The target is a sensor histidine kinase from Methylobacterium organophilum.

Target sequence: MTERFQRSRLVELEAENATLRGRLAAVEADLAASEGEAVSVAESERAFRNTLAVIRAIIRHSLVTSRSADDFATHLIGRVDAVARVHQLASNAGSDQHDLHSLIADELLVHLVREGERLHLSGPRILLQPKSAELLALAIHELAANAVEHGALGSPEGEARVTWSVSPPDGQGVPTLAIQWRERGPGGLPRPCHHGFGTEVLKQTLAYVLQARAQLEWEETGLSCLIQIPLTSRIGRLTP

Starting nanobody, numbered sequentially rather than by an antibody scheme: EVQLVESGGGLVQAGGSLRLSCVASGITLSNNLLAWYRQPPGNERDWVATIFGSDTNYADSVKGRFTVSRDNAKNTLYLQMNSLEPEDTATYYCWDSFNNIWGQGTLVTVSS

The two are predicted to dock like this:
């Protein structure tokens, strides 16, 4: 049964991929017709390729972890939208594009959870490279969706606290960005126990692409999650 | 009032042992990412050890000699330091990275 569902969904996604490729070709043709910005076109094309790689990874891992066609479709849209929000922020002039604080705040706002009310954010200013921003937005989306659907943020009095820090360099070592997600809700919350897409993103996708490490601890009051990322220039940078 | 207070430092002979304690008040250490750092005289602050849940990591210079642990019931972080060397002389600080709070430090002096 799961095998037939996965094959049927793959055919549907391949058709959608072909449609998106057609739309992309049309956009590229319009861009090429614009005046004199060949360098800008090359940079935009590389950014599209990187984003498509992230989307392909989302599709592959969602297909392996989904339980039904409806489950797959509903969550795939949310995951793709999380990636798209990163690009929308970058194109809106005057904002801190790829700022970690803003990225977390925006993802939680999609779930109607506002900073200063039920969400508390604290940490130094980190500017993320585009690929890192996309993957972290996806990870935060999965944490937020889980907290609302199964965790502390499903209760009106429940809260989430997200802090991040940069460990000082140790001799010649690379600094580590540590992001700590902490839910606090009423006691007796059911423990999320499914190995799903969110767990795959946190433990496998982040590890493979960002060389990150994720650790999850479930408490009666909600999830505690630590994400540790080597903060190289390829990932991002700490700013004063 | 939120604070971390280190204790257990002092003067010790090379080869000796000390156990440092870091007691939290006003916050719960829980499963926070916690660390020990040290600042040798006239030098920069160096990372020593980190603990999150049951997972521990150590700087190469202290691996095998130092052990970090946590007692959540006592809201206390520990650093057991064995086989001390004069190069371990430093002010030792605990850090709760989740709350971004440092202790005031405890001095460890290792004499030859």
């Amino acid at each position: 049964m799961t095998e037939r569902f996965q094959r049927s969904r793959l055919v549907e996604l391949e058709a959608e991929n072909a449609t998106l490729r057609g739309r992309l070709a049309a956009v590229e043709a319009d861009l090429a017709a614009s005046e004199g910005e060949a360098v800008s076109v090359a940079e935009s094309e590389r950014a599209f390729r990187n984003t498509l790689a992230v989307i392909r990874a989302i599709i592959r891992h969602s297909l392996v972890t989904s339980r039904s066609a409806d489950d797959f479709a509903t969550h795939l849209i949310g995951r793709v939208d999380a990636v798209a929000r990163v690009h929308q922020l970058a194109s809106n002039a005057g904002s801190d594009q790829h700022d970690l604080h803003s990225l977390i705040a925006d993802e939680l706002l999609v779930h109607l959870v506002r900073e200063g009310e039920r969400l508390h954010l604290s940490g130094p200013r980190i500017l993320l490279q585009p690929k890192s921003a996309e993957l972290l937005a996806l990870a935060i989306h999965e944490l937020a969706a889980n907290a609302v659907e199964h965790g502390a943020l499903g209760s009106p009095e429940g809260e989430a606290r997200v802090t991040w820090s940069v460990s000082p360099p140790d001799g010649q070592g690379v600094p580590t960005l540590a992001i700590q997600w902490r839910e606090r809700g009423p006691g007796g919350l059911p423990r999320p126990c499914h190995h799903g897409f969110g767990t795959e993103v946190l433990k496998q996708t982040l590890a493979y692409v960002l060389q990150a490490r994720a650790q999850l601890e479930w408490e009666e009051t909600g999830l505690s999650c630590l994400i540790q990322i080597p903060l190289t220039s390829r990932i991002g940078r700490l700013t004063p | 009032e939120v604070q971390l207070v280190e204790s257990g430092g002092g003067l010790v002979q090379a080869g000796g042992s000390l156990r440092l304690s870091c007691v939290a008040s006003g916050i719960t250490l829980s499963n926070n990412l916690l660390a020990w750092y040290r600042q040798p005289p006239g030098n920069e602050r160096d990372w020593v050890a980190t603990i999150f849940g049951s997972d521990t990591n150590y700087a190469d210079s202290v691996k095998g000699r130092f052990t970090v642990s946590r007692d959540n019931a006592k809201n206390t972080l520990y650093l057991q330091m064995n086989s001390l060397e004069p190069e371990d002389t430093a002010t030792y600080y605990c850090w709760d990275s989740f709350n971004n709070i440092w202790g005031q430090g405890t001095l460890v002096t290792v004499s030859s």

All structures and effects on binding described here are computed estimates that have not been tested by experiment.

What happens when the binder takes S30I, D55L and F98R together? S30 in CDR1 grazes target R182, while D55 in CDR2 forms a salt bridge with target R213 and rests against Q215. F98 in CDR3 lies across target R161, T163, Q180 and R182, with a backbone hydrogen bond to T163.

Prediction: The modelled interaction gets much weaker, and no reliable binding arrangement emerges. Leucine cannot keep the salt bridge, and arginine brings positive charge toward the target's arginines, so either could contribute.

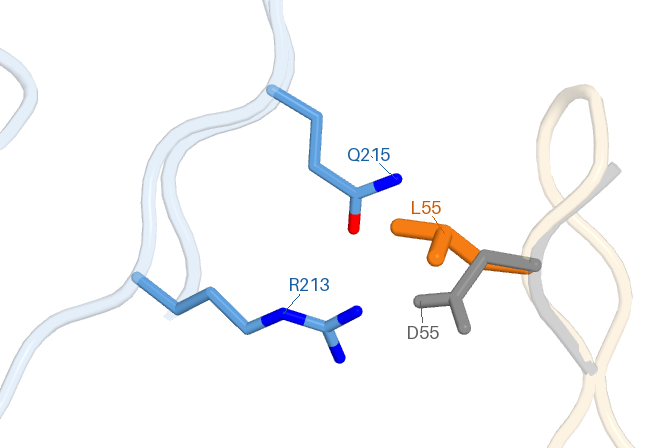
D55L is overlaid on the starting pose near target R213 and Q215, with the old side chain gray, the new one orange and target residues blue. Here and below, any dashes link polar atoms that lie close in one sampled model; a bond that most other predictions lack is treated as absent in the text.

How does the binder fare with F52D alone? This CDR2 phenylalanine sits against target Q215 and L226.

Prediction: The substitution is predicted to be highly deleterious, and the mutant cannot be placed with confidence. A short, charged side chain is probably a poor partner for the nonpolar L226.

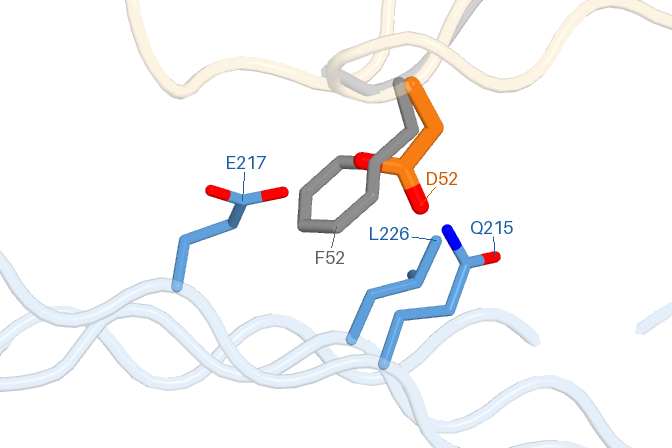
F52D is superimposed on the starting pose beside target Q215, E217 and L226.

What does L33P do in CDR1? L33 touches target L226 and makes a backbone hydrogen bond to target Q180.

Prediction: Proline is expected to hurt badly, leaving the binding position uncertain. It lacks an amide hydrogen and restricts the backbone, which may disrupt the bond to Q180.

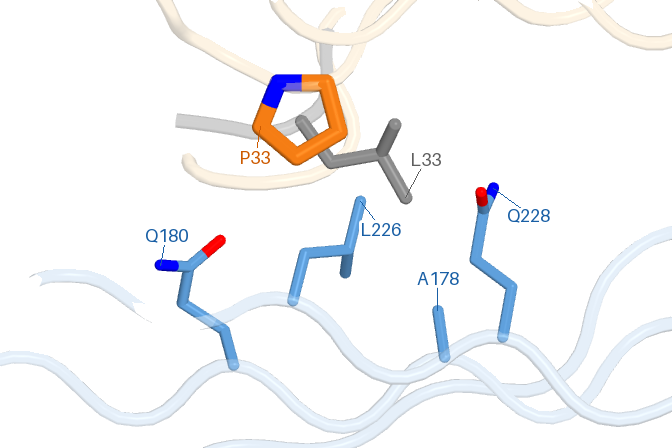
L33P is shown with target A178, Q180, L226 and Q228.

What follows from W95T in CDR3, where the tryptophan leans on target S165?

Prediction: The modelled interaction gets weaker. T95 makes no lasting contact with the target, presumably because threonine is too short to span the gap that the indole ring fills.

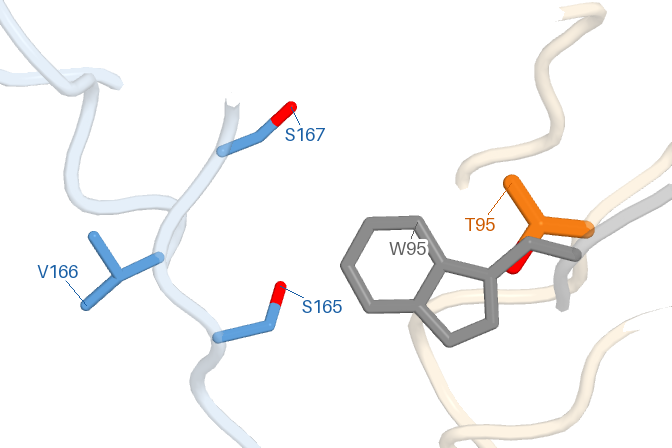
W95T appears beside target S165, V166 and S167.

What if L33F, F52E and S97N are combined? Binder L33 and F52 both touch target L226, and F52 also meets Q215. Target Q180 has a backbone hydrogen bond with L33 and a hydrogen bond with S97 in CDR3.

Prediction: This set is predicted to be severely damaging, with no dependable pose. Glutamate at 52 may repeat the trouble seen with aspartate, although its effect cannot be separated from the others.

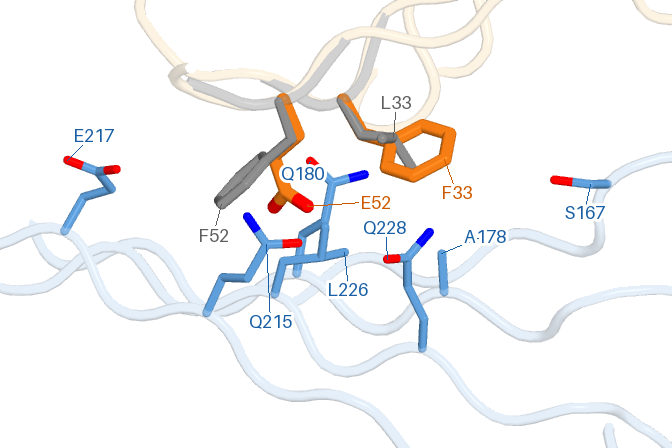
F52E and L33F are laid onto the starting pose near target Q180, Q215 and L226.

How does F52V compare, putting a small nonpolar side chain in place of the ring that meets target Q215 and L226?

Prediction: Valine is expected to hurt greatly, and its contacts cannot be modelled reliably. Nonpolar character alone seems insufficient here; the position may need a ring's reach and flat face.

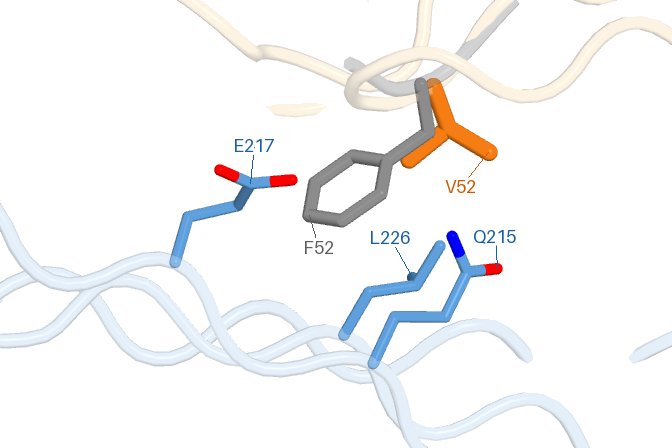
F52V is overlaid on the starting pose with target Q215, E217 and L226.

And what of F52W, which offers a larger ring to the same target residues, Q215 and L226?

Prediction: The modelled interaction gets stronger. W52 keeps both contacts and extends to target L216, E217, S224 and C225. The broad indole probably covers these neighboring strands more fully than phenylalanine can. This mutant replaces the starting design as the template, the design on which substitutions are made.

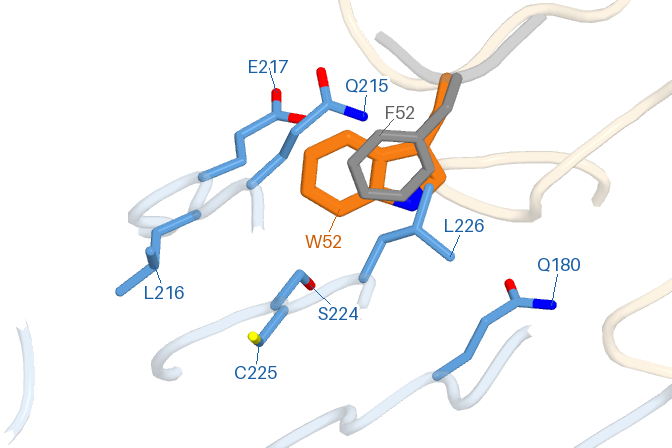
F52W is shown against target Q215, L216, E217, S224, C225 and L226.

What results from W52F together with N57D and N99D? W52 covers the target patch around Q215 and L226, N57 in CDR2 brushes target R213, and N99 in CDR3 hydrogen-bonds to target R161.

Prediction: The combination is predicted to be strongly deleterious. F52 reaches only Q215 and L226, D57 has no persistent contact, and D99 forms a salt bridge with R161. The smaller ring likely explains part of the loss, and the new charge pair does not rescue the mutant.

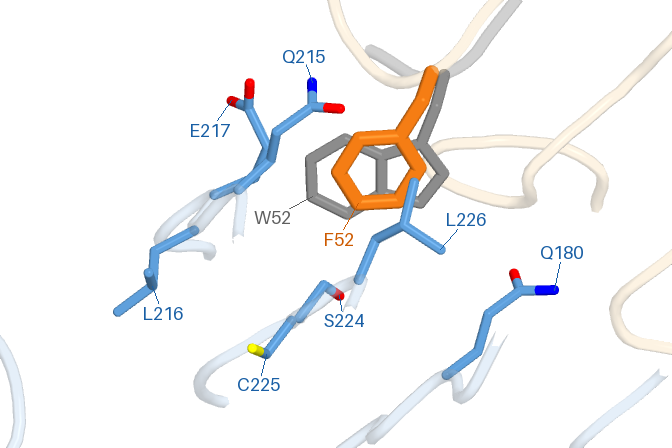
W52F appears with target Q215, E217, S224 and L226.

How does the template respond to G53N, S97T and F98Y? G53 in CDR2 only skims target E217, S97 hydrogen-bonds to target Q180, and F98 lies over target R161, T163, Q180 and R182.

Prediction: Together they are predicted to be advantageous, and all three enter the template. N53 settles against E217, T97 keeps the bond to Q180, and Y98 covers the same residues as phenylalanine, though without the backbone hydrogen bond to T163. Each adds a little bulk, which may tighten the fit, but none can be credited alone.

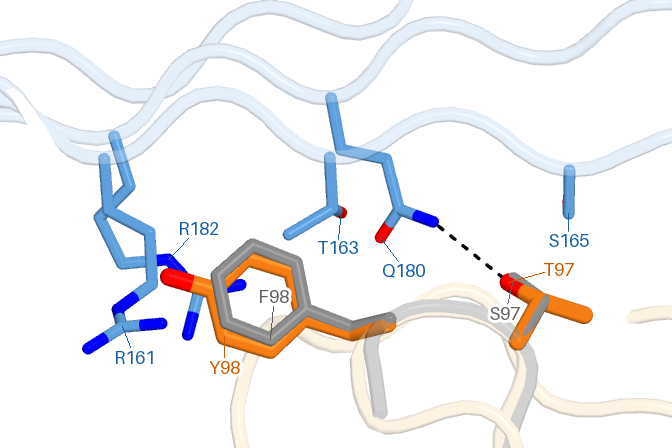
F98Y and S97T are shown with target R161, T163, Q180 and R182.

What is the effect of S30P, N32S and Y98E? In CDR1, S30 lightly touches target R182 and N32 hydrogen-bonds to it, while Y98 spans target R161, T163, Q180 and R182.

Prediction: The modelled interaction becomes far weaker. P30 has no stable contact, and S32 merely grazes Q180. E98 still touches T163 and gains a salt bridge with R182, but gives up R161 and Q180. The added attraction may be worth less than the lost ring contacts and hydrogen bond.

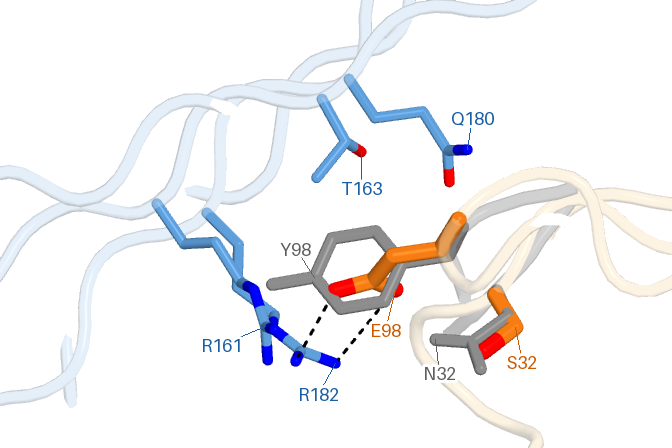
Y98E and N32S appear beside target R161, T163, Q180 and R182.

Where do L33K, W52Y and Y98R lead? Binder L33 meets target Q180 and L226, W52 covers the strands bearing target Q215 and L226, and Y98 rests on the patch around target R161 and R182.

Prediction: The trio is expected to hurt substantially, and no trustworthy complex is obtained. Lysine puts a charge by the nonpolar L226, tyrosine offers a smaller ring, and arginine faces like charges; any of these might matter.

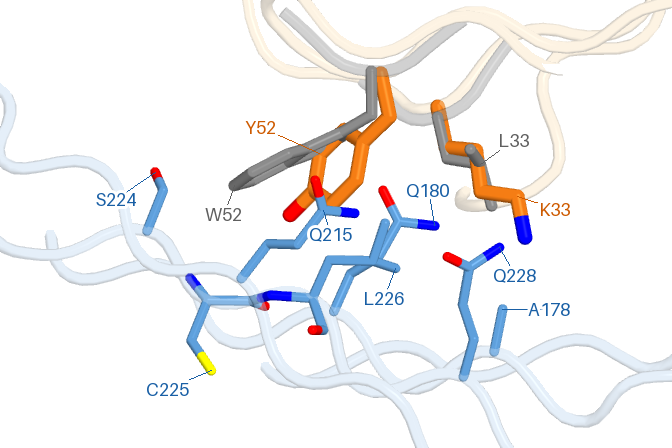
W52Y and L33K are superimposed on the template's pose near target Q180, Q215 and L226.

What about S30R, N53V and T97I? Binder S30 is in slight contact with target R182, N53 lies against target E217, and T97 hydrogen-bonds to target Q180.

Prediction: These substitutions are predicted to be very damaging. R30 and V53 keep much the same contacts, but I97 only brushes target S165 and Q180, and binder W95 loses its contact with S165. Isoleucine is a plausible cause, since it has no hydroxyl and its bulk could displace W95, but it is not tested alone.

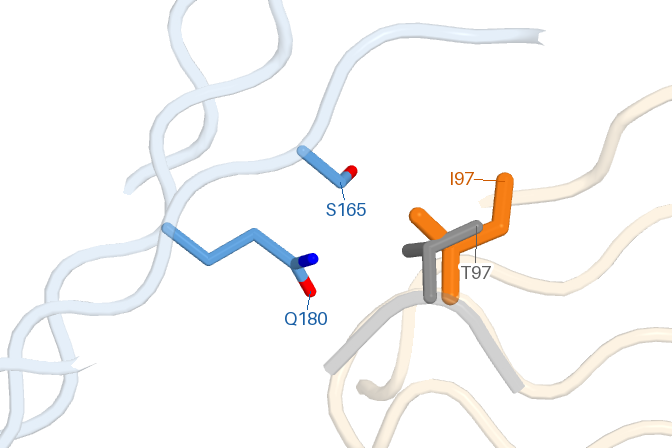
T97I is shown with target S165 and Q180.

What does Y98R do by itself, replacing the ring that lies on target R161, T163, Q180 and R182?

Prediction: A much weaker modelled interaction results, with no well-defined pose. Losing the ring and placing a positive charge near R161 and R182 are the likely reasons. Arginine here may therefore also have burdened the earlier mutants that carry it.

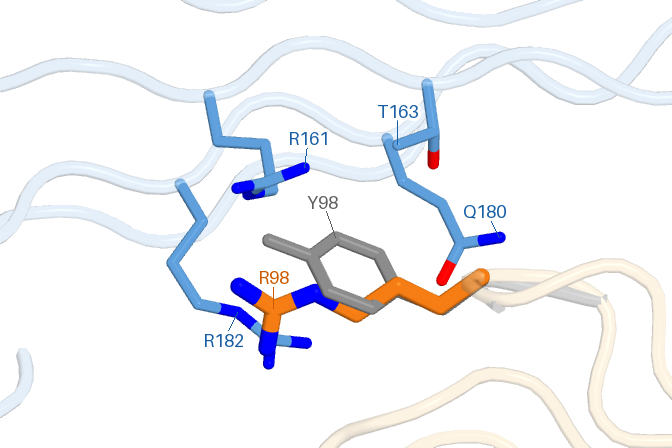
Y98R is laid onto the template's pose beside target R161, T163, Q180 and R182.

How does N31L play out in CDR1? N31 hydrogen-bonds to target E219 and has a backbone hydrogen bond to target R182.

Prediction: The substitution is predicted to be roughly neutral, so the template keeps N31. L31 retains the backbone bond and rests against target E217 and E219, while binder N53 gains a hydrogen bond to E217. These contacts may offset the lost bond to E219.

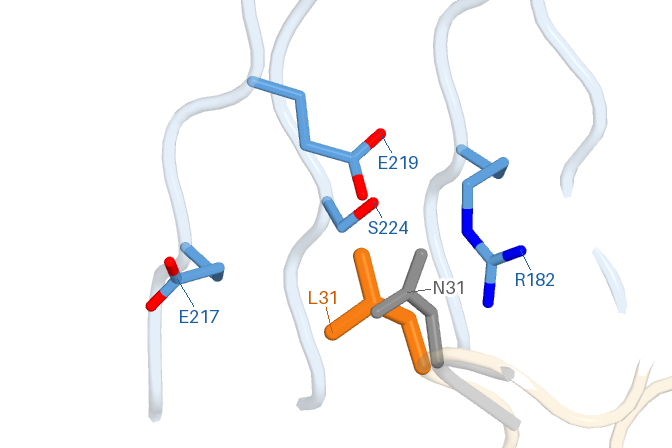
N31L appears with target R182, E217 and E219.

The best design overall carries F52W, G53N, S97T and F98Y. Its interface is confidently modelled, and its predicted interaction is much stronger than that of the starting nanobody.

Final sequence: EVQLVESGGGLVQAGGSLRLSCVASGITLSNNLLAWYRQPPGNERDWVATIWNSDTNYADSVKGRFTVSRDNAKNTLYLQMNSLEPEDTATYYCWDTYNNIWGQGTLVTVSS

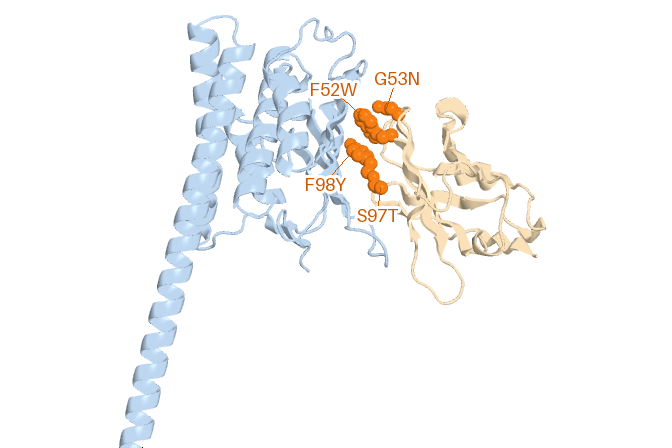
The final complex is shown with the target pale blue, the binder pale orange and the side chains that differ from the start as orange spheres.

For this target, the predictions favor aromatic rings laid across its exposed strands. Tryptophan is preferred at binder position 52, over target Q215 to E217 and S224 to L226. Tyrosine or phenylalanine suits position 98, over target R161, T163, Q180 and R182, and tryptophan at 95 reaches target S165, S167 and P168. The binder's framework residues Y37 and W102 also rest on P168.

Around these rings, the favored design holds target Q180 through a backbone hydrogen bond from L33 and a small hydroxyl-bearing side chain at 97. It also pairs binder N32 with target R182, N53 with target E217 and D55 with target R213, while position 31 accepts asparagine or leucine. The predictions argue against small or acidic residues at 52, proline at 33, threonine at 95, arginine at 98 and, less certainly, isoleucine at 97. They give no support to surrendering broad ring contacts in exchange for a new salt bridge.